Biochemist: A lone tryptophan lies on a strand in the binding site of our target, a 2'-5' RNA ligase from Pseudomonadota.

The target sequence: MTAVRPTDRLFFAILPDPATAARIGRLSDTLRRTYGLTGRPVLTPHLHITLWHVGDDYFAPSAEQVATLVRRAAYVEMPAFRISFDHVMSFRNGAFVLGGGDGVSGLETLHERLKAVMALPRLKSLHHARTFTPHMTLLRDEQLLPEQPIDPIVWTARKFVLVHSLLGRTTHHHLAHLPLA

The starting design, a helical minibinder of 69 residues: QELSDEEIMQKLSQFVDDYMEDEGIKNEELKQELMQELAELAEELIPFESSQELFDVFKEYSYEFLDNN

In silico complex, binder last:
């Protein structure tokens, strides 16, 4: 029996501020034209950096489920930090993304702290290394492009957000905002 | 009742096929890498008491692996 494809995603993310999001949207449009990419761009209001994926089976999550996740996330305390994306590239999974080198260390730290409070217990003690490559998906395309430098996109992360997303919807639901110091 | 090694490997293969199709990821090299990653993960975590426990672990690991590659 074929499994039903999930229609919902629940995840923690960093969102760009409106001015940064608009700049990313313009860059995305320019890159699509320059390289002849035909994938549908991520809508500007949906631009995000995924920090932790909670699950795909949270159709209409309850207030209790949200409160539990927020309580766990509230254990994460760290200062606001600068983000700098300095290149674009295609992942083998088909995503065309913004990425960074030294400019994404704050994202790595935040991800690790979220993992510490969110990961399944059996996975917390895992010796096998797990990879986190901070990125923001601009679009998905069958054409894969190599890494290319860009004029850096820089902003300050001051909060992260619990997002509930329905595939094909024009609006993400922001269920909670969690401040950084 | 613990899952046998044979049950785990059968479920692993089916899980990877289904998950990558559901995500729309067609890269064969990445698929083979995910299969190898989950096999190593399962070996480190054996035993598993249920299919649900196995799938919970596979889902969390696979999302992170695929989203970052």
């Amino acid at each position: 029996m074929t499994a039903v494809r999930p229609t919902d995603r629940l995840f923690f993310a960093i969102l760009p501020d409106p001015a940064t999001a608009a700049r990313i949207g313009r860059l995305s449009d320019t890159l699509r034209r320059t390289y002849g990419l035909t994938g549908r761009p991520v809508l500007t209001p949906h631009l995000h950096i995924t920090l932790w994926h909670v699950g795909d089976d949270y159709f209409a999550p309850s207030a209790e489920q949200v409160a539990t996740l927020v309580r766990r996330a509230a254990y994460v305390e760290m200062p606001a930090f600068r983000i700098s994306f300095d290149h674009v590239m295609s992942f083998r999974n088909g995503a065309f993304v913004l990425g960074g080198g030294d400019g994404v260390s704050g994202l790595e730290t935040l991800h690790e702290r979220l993992k510490a409070v969110m990961a399944l217990p059996r996975l917390k003690s895992l010796h096998h290394a797990r990879t986190f490559t901070p990125h923001m998906t601009l679009l998905r395309d069958e054409q894969l492009l190599p890494e290319q430098p860009i004029d850096p996109i820089v902003w300050t992360a001051r909060k992260f957000v619990l997002v509930h997303s329905l595939l094909g919807r024009t609006t993400h639901h922001h269920l909670a905002h969690l401040p950084l110091a | 009742q613990e899952l046998s090694d044979e049950e785990i490997m059968q479920k692993l293969s089916q899980f990877v096929d289904d998950y990558m199709e559901d995500e729309g990821i067609k890269n064969e090299e990445l698929k083979q890498e995910l299969m190898q990653e989950l096999a190593e993960l399962a070996e480190e975590l054996i035993p598993f008491e249920s299919s649900q426990e196995l799938f919970d672990v596979f889902k969390e690991y696979s999302y992170e692996f695929l989203d970052n590659n």

Structural biologist: Structures and outcomes alike are computed, with a structure prediction model's interface score deciding each comparison and nothing measured in a lab. Replacements are always in the binder, and the residues they touch are the target's.

Biochemist: What do p.Leu41Ile and p.Tyr63Pro do? Leu41, in helix 2, rests on Leu123 and Leu126, and Tyr63, in helix 3, on His53.

Structural biologist: By the score, this variant is far inferior to the start. The model cannot place it reliably. Proline probably disrupts helix 3, though isoleucine may also fit poorly.

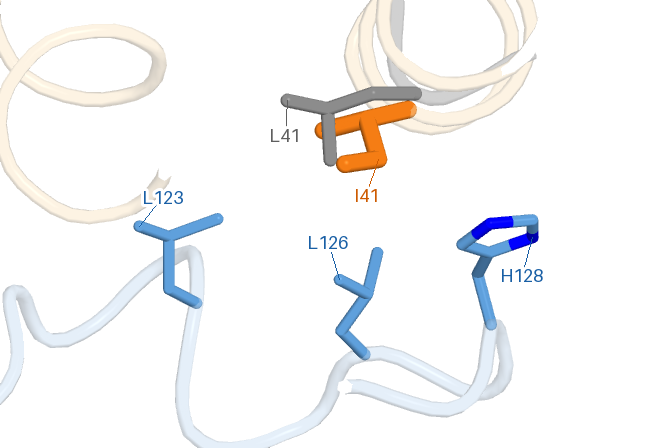
The p.Leu41Ile replacement, overlaid on the earlier pose near Leu123, Leu126 and His128, with the old side chain gray, the new one orange and target residues blue. Only one of the repeated predictions is pictured each time, with dashes for its possible hydrogen bonds; the text follows the consensus of the predictions, so the two can differ.

Biochemist: And p.Glu37His with p.Glu53Trp? Glu37 hydrogen-bonds to His128, and Glu53 forms a salt bridge with Arg122.

Structural biologist: They leave the score about level. His37 finds no lasting partner, while Trp53 lies against Leu120 and Pro121. Nonpolar contact may offset the lost polar bonds.

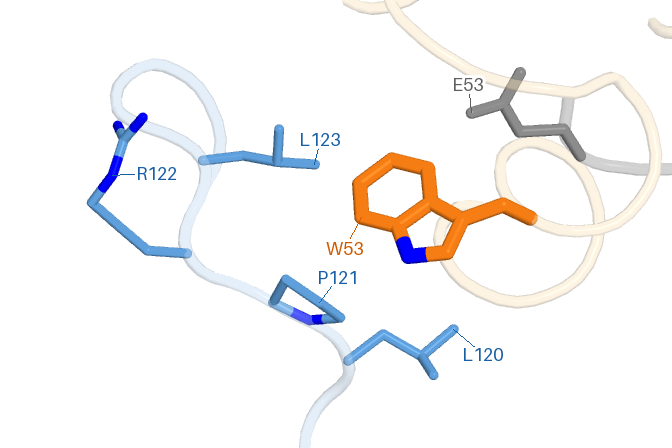
The p.Glu53Trp replacement beside target Leu120, Pro121 and Arg122.

Biochemist: What about p.Glu44Leu and p.Asp67Lys? Glu44 touches Leu126 and hydrogen-bonds to the backbone of His127 and His128, while Asp67 has a backbone hydrogen bond to His135.

Structural biologist: That pair is inferior to the start. Leu44 keeps only the Leu126 contact, and Lys67 brings positive charge near Arg9 and Arg140. Lost bonds, repulsion or both could be responsible.

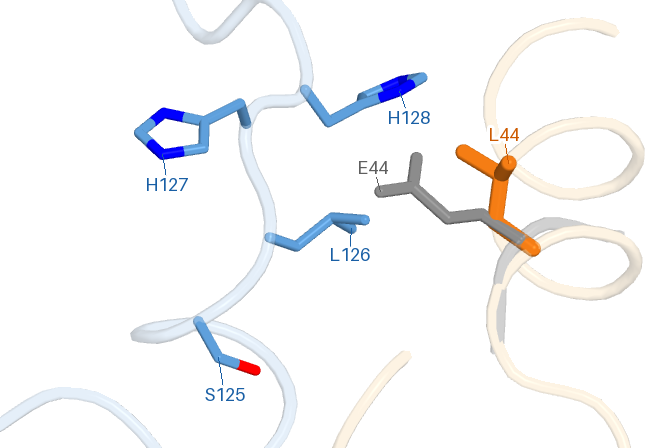
The p.Glu44Leu replacement with target Leu126, His127 and His128.

Biochemist: Take p.Leu12Ala with p.Glu40Gln. Leu12, in helix 1, has no consistent target contact, and Glu40 leans on His128.

Structural biologist: The variant is superior by the score and becomes the current lead. Neither new residue holds the target, but the binder's Asp18 and Glu21 gain salt bridges to Arg5. Helix 1 may settle differently, though the contacts don't reveal which replacement helps.

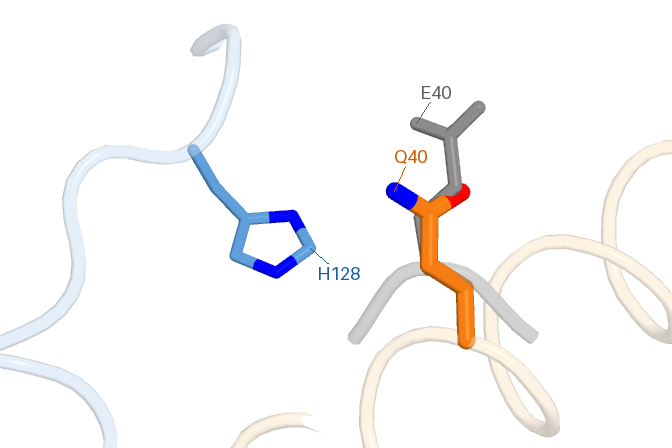
The p.Glu40Gln replacement near target His128.

Biochemist: On that lead, how do p.Glu64Asp and p.Asp67Leu fare? Here Glu64 hydrogen-bonds to His111, and Asp67 to His53 and His135.

Structural biologist: The score hardly moves, so neither is kept. Asp64 pairs with Arg130 and Leu67 packs against His53, plausibly making up for the lost hydrogen bonds.

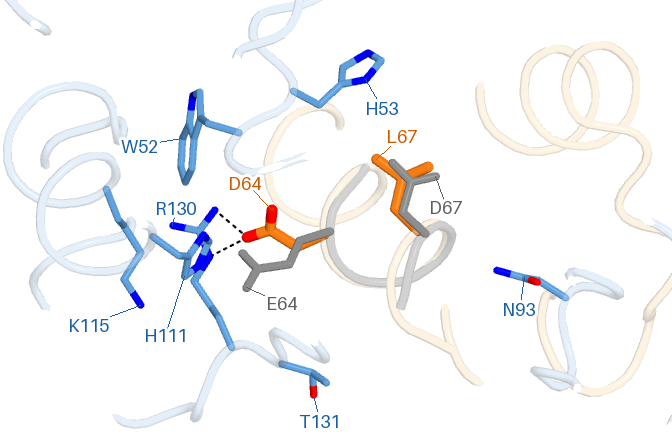
The p.Glu64Asp and p.Asp67Leu replacements among target His53, His111 and Arg130.

Biochemist: Suppose p.Asp67Leu comes with p.Asp22Asn. Asp67 has those same histidine partners, while Asp22 bridges to Arg5 and Arg9 and touches Leu167.

Structural biologist: This combination is superior, and the current lead now carries both. Asn22 hydrogen-bonds to Arg5 and the backbone of Pro6, and Leu67 again meets His53. Unlike aspartate, asparagine can donate a hydrogen bond, which may suit that target loop, but its contribution isn't isolated.

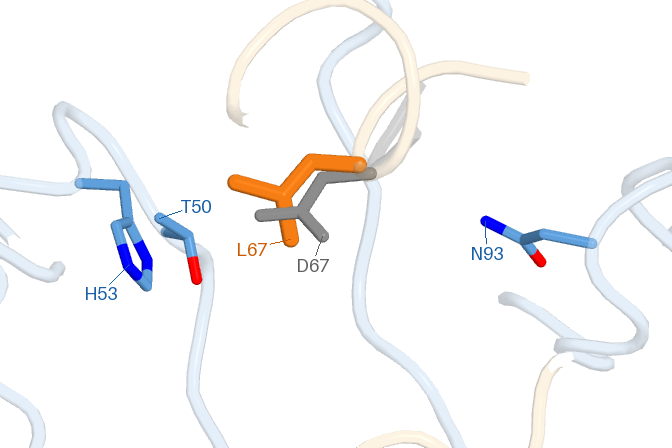
The p.Asp67Leu replacement with target Thr50, His53 and Asn93.

Biochemist: What happens with p.Leu30Asn and p.Glu33Arg? In helix 2, Leu30 lies against Arg92 and Asn93, and Glu33 pairs with Arg92.

Structural biologist: The score puts them far below the current lead, and no dependable pose emerges. Making the leucine polar could remove packing, while a new arginine could repel Arg92.

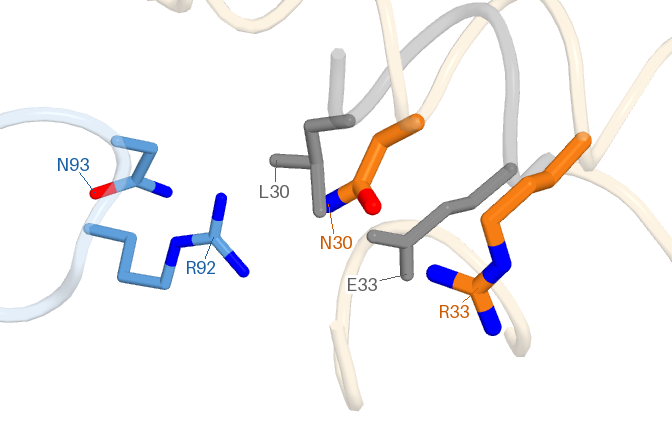
The p.Leu30Asn and p.Glu33Arg replacements by target Arg92 and Asn93.

Biochemist: How about p.Asp18Glu and p.Tyr63Ile? Asp18 touches Arg5. Tyr63 covers His53 and Gly55 and hydrogen-bonds to the backbone of the target's Asp56.

Structural biologist: Inferior by the score. Glu18 gains a salt bridge to Arg5, but Ile63 reaches only His53, and the binder's Glu23 loses its bridge to Arg140. Tyrosine's ring and hydroxyl may span that strand better.

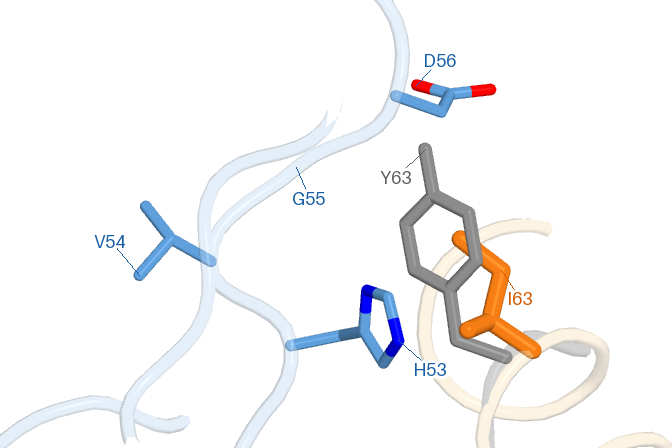
The p.Tyr63Ile replacement along target His53, Gly55 and Asp56.

Biochemist: And p.Asn27Glu with p.Asp56His? Asn27, in a loop, hydrogen-bonds to the backbone of Arg92, and the binder's own Asp56 just grazes Leu120.

Structural biologist: This variant is also inferior to the current lead. Glu27 scarcely reaches Arg92, and His56 only brushes Leu120. Losing the hydrogen bond is a plausible cause, and an opposite charge nearby doesn't guarantee a salt bridge.

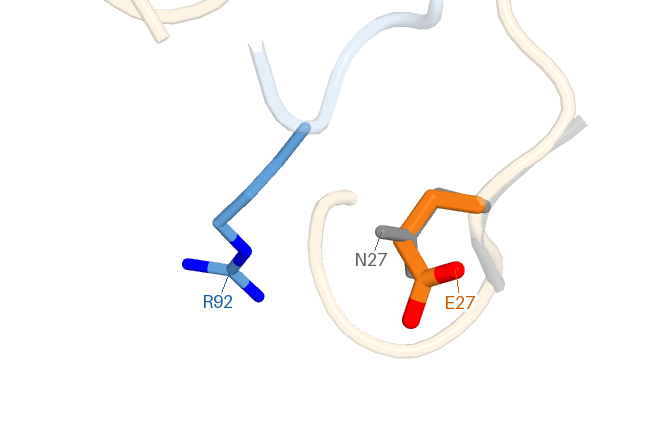
The p.Asn27Glu replacement next to target Arg92.

Biochemist: What of p.Tyr61Phe and p.Glu64Thr? Both original residues rest on Arg130, with Glu64 also forming a salt bridge.

Structural biologist: They score about even with the current lead. Phe61 packs against His128 and Arg130, and Thr64 makes only glancing contact. The binder's Glu60 picks up a bridge to Arg130, perhaps compensating.

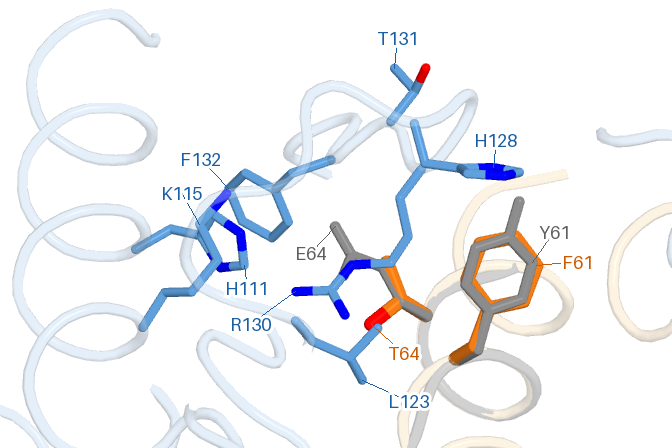
The p.Glu64Thr and p.Tyr61Phe replacements around target His128, Arg130 and Thr131.

Biochemist: Consider p.Glu21Ile with p.Leu30Glu. Glu21 contacts Arg5, and Leu30 sits on Arg92 and Asn93.

Structural biologist: The result is far inferior by the score, with no trustworthy placement. Both polar substitutes for Leu30 accompany a collapse, suggesting that nonpolar packing matters there, although each comes with another replacement.

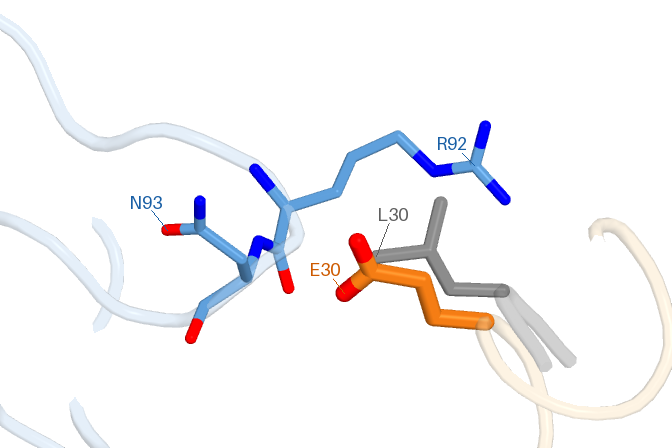
The p.Leu30Glu replacement, overlaid on the earlier pose at target Arg92 and Asn93.

Biochemist: What do p.Leu41Ser and p.Asn68Asp bring? Leu41 touches Leu123. Asn68 lies on Thr131 and Phe132 and hydrogen-bonds to the backbone of Thr133.

Structural biologist: A variant far inferior to the current lead. The binder shifts, Ser41 has no stable contact, and Asp68 ends up against Phe91. Serine probably gives up hydrophobic packing, and aspartate may miss asparagine's hydrogen bond donor.

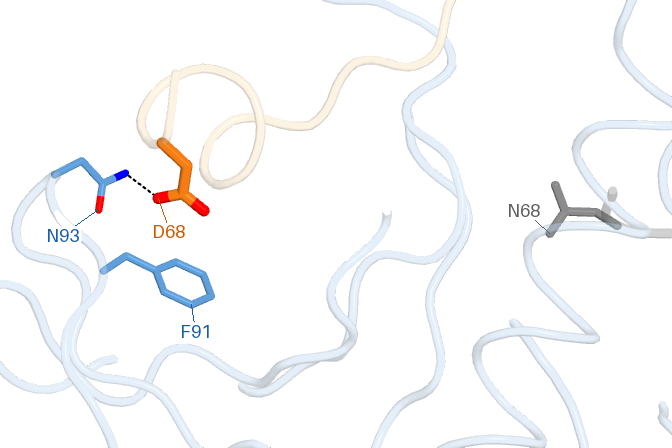
The p.Asn68Asp replacement near target Phe91 and Asn93, with the old binder overlaid on the new pose.

Biochemist: And p.Glu60Gln with p.Glu64His? Glu60 nestles among Trp52, Ala119, Leu120 and Leu123, hydrogen-bonding to the Leu120 backbone, while Glu64 pairs with Arg130.

Structural biologist: The score is essentially unchanged. Gln60 keeps all those contacts, so shape may matter more than charge there. His64 moves to Trp52 and His53, bonding to the latter's backbone, which may replace the salt bridge.

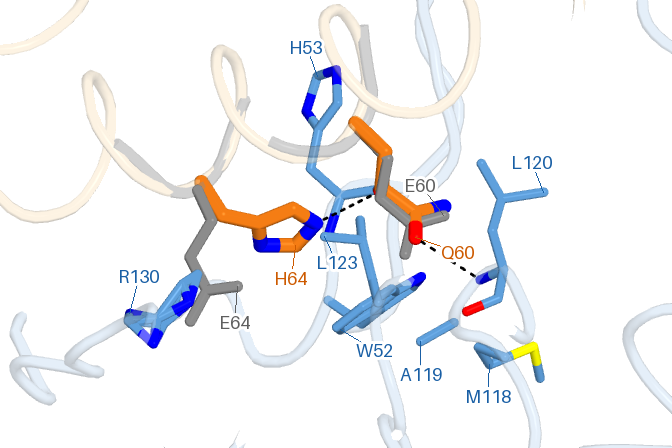
The p.Glu60Gln and p.Glu64His replacements among target Trp52, His53, Leu120 and Arg130.

Biochemist: What if p.Glu60Gln comes with p.Asn22Asp? Glu60 sits by Trp52 as before, and Asn22 bonds to Arg5 and the Pro6 backbone.

Structural biologist: That comes out inferior by the score. Gln60 again preserves its contacts, whereas Asp22 bridges to Arg5 but loses Pro6. This points toward asparagine at 22, though His64 might have masked a cost of Gln60 earlier.

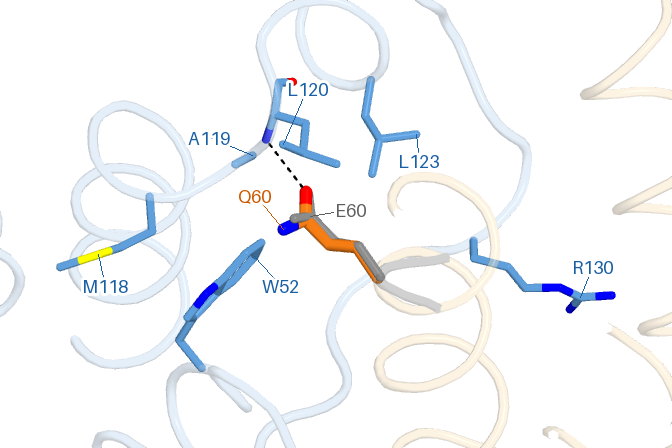
The p.Glu60Gln replacement with target Trp52, Ala119, Leu120 and Leu123.

Biochemist: How do p.Val16Ala and p.Glu64Ser compare? Val16, in helix 1, has no regular target contact, and Glu64 bridges to Arg130.

Structural biologist: By the score they are far inferior. The pose moves, helix 1 loses contacts with Arg5, and Ser64 only skims His53 and Arg130. Ala16 stays off the target. Since other variants tolerate changes at 64, Val16 may be supporting the binder's fold, but that is an inference.

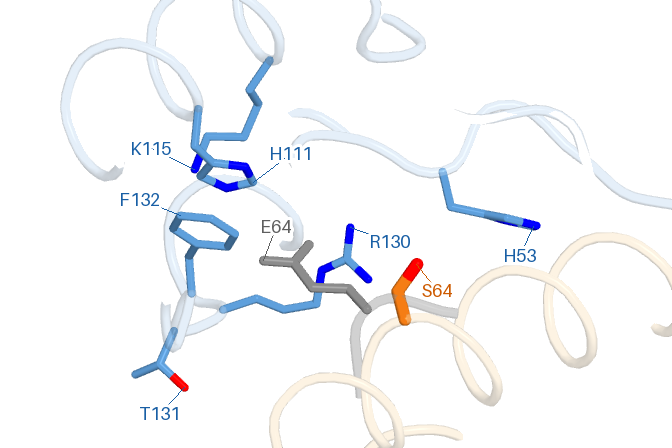
The p.Glu64Ser replacement near target His53 and Arg130.

Biochemist: Which design is best overall?

Structural biologist: The one carrying p.Leu12Ala, p.Asp22Asn, p.Glu40Gln and p.Asp67Leu. It is superior to the start by the score, with a confidently predicted interface.

Its sequence: QELSDEEIMQKASQFVDDYMENEGIKNEELKQELMQELAQLAEELIPFESSQELFDVFKEYSYEFLLNN

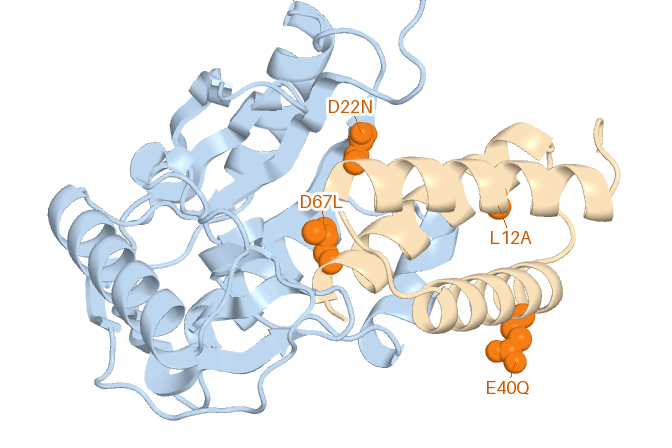
The whole final complex, with the target pale blue, the binder pale orange and side chains that differ from the start as orange spheres.

Biochemist: So what does this target want from a binder?

Structural biologist: The predictions favor nonpolar packing combined with well-placed hydrogen bonds, with the caveat that every replacement comes in a pair. On the binder, they favor leucine at 30 against Arg92 and Asn93, leucine at 41 against Leu123, and tyrosine at 63 with leucine at 67 over His53. Asparagines at 22, 27 and 68 bond to the target's backbone, and glutamate or glutamine at 60 fits beside Trp52. Glutamates at 23, 33 and 53 meet target arginines, though 53, like 64, appears adaptable.

They argue against proline in helix 3, polar residues at 30 or 41, positive charge at 33 or 67, and shrinking Val16. Nor do they favor swapping those asparagines for acids simply because the site is rich in arginine.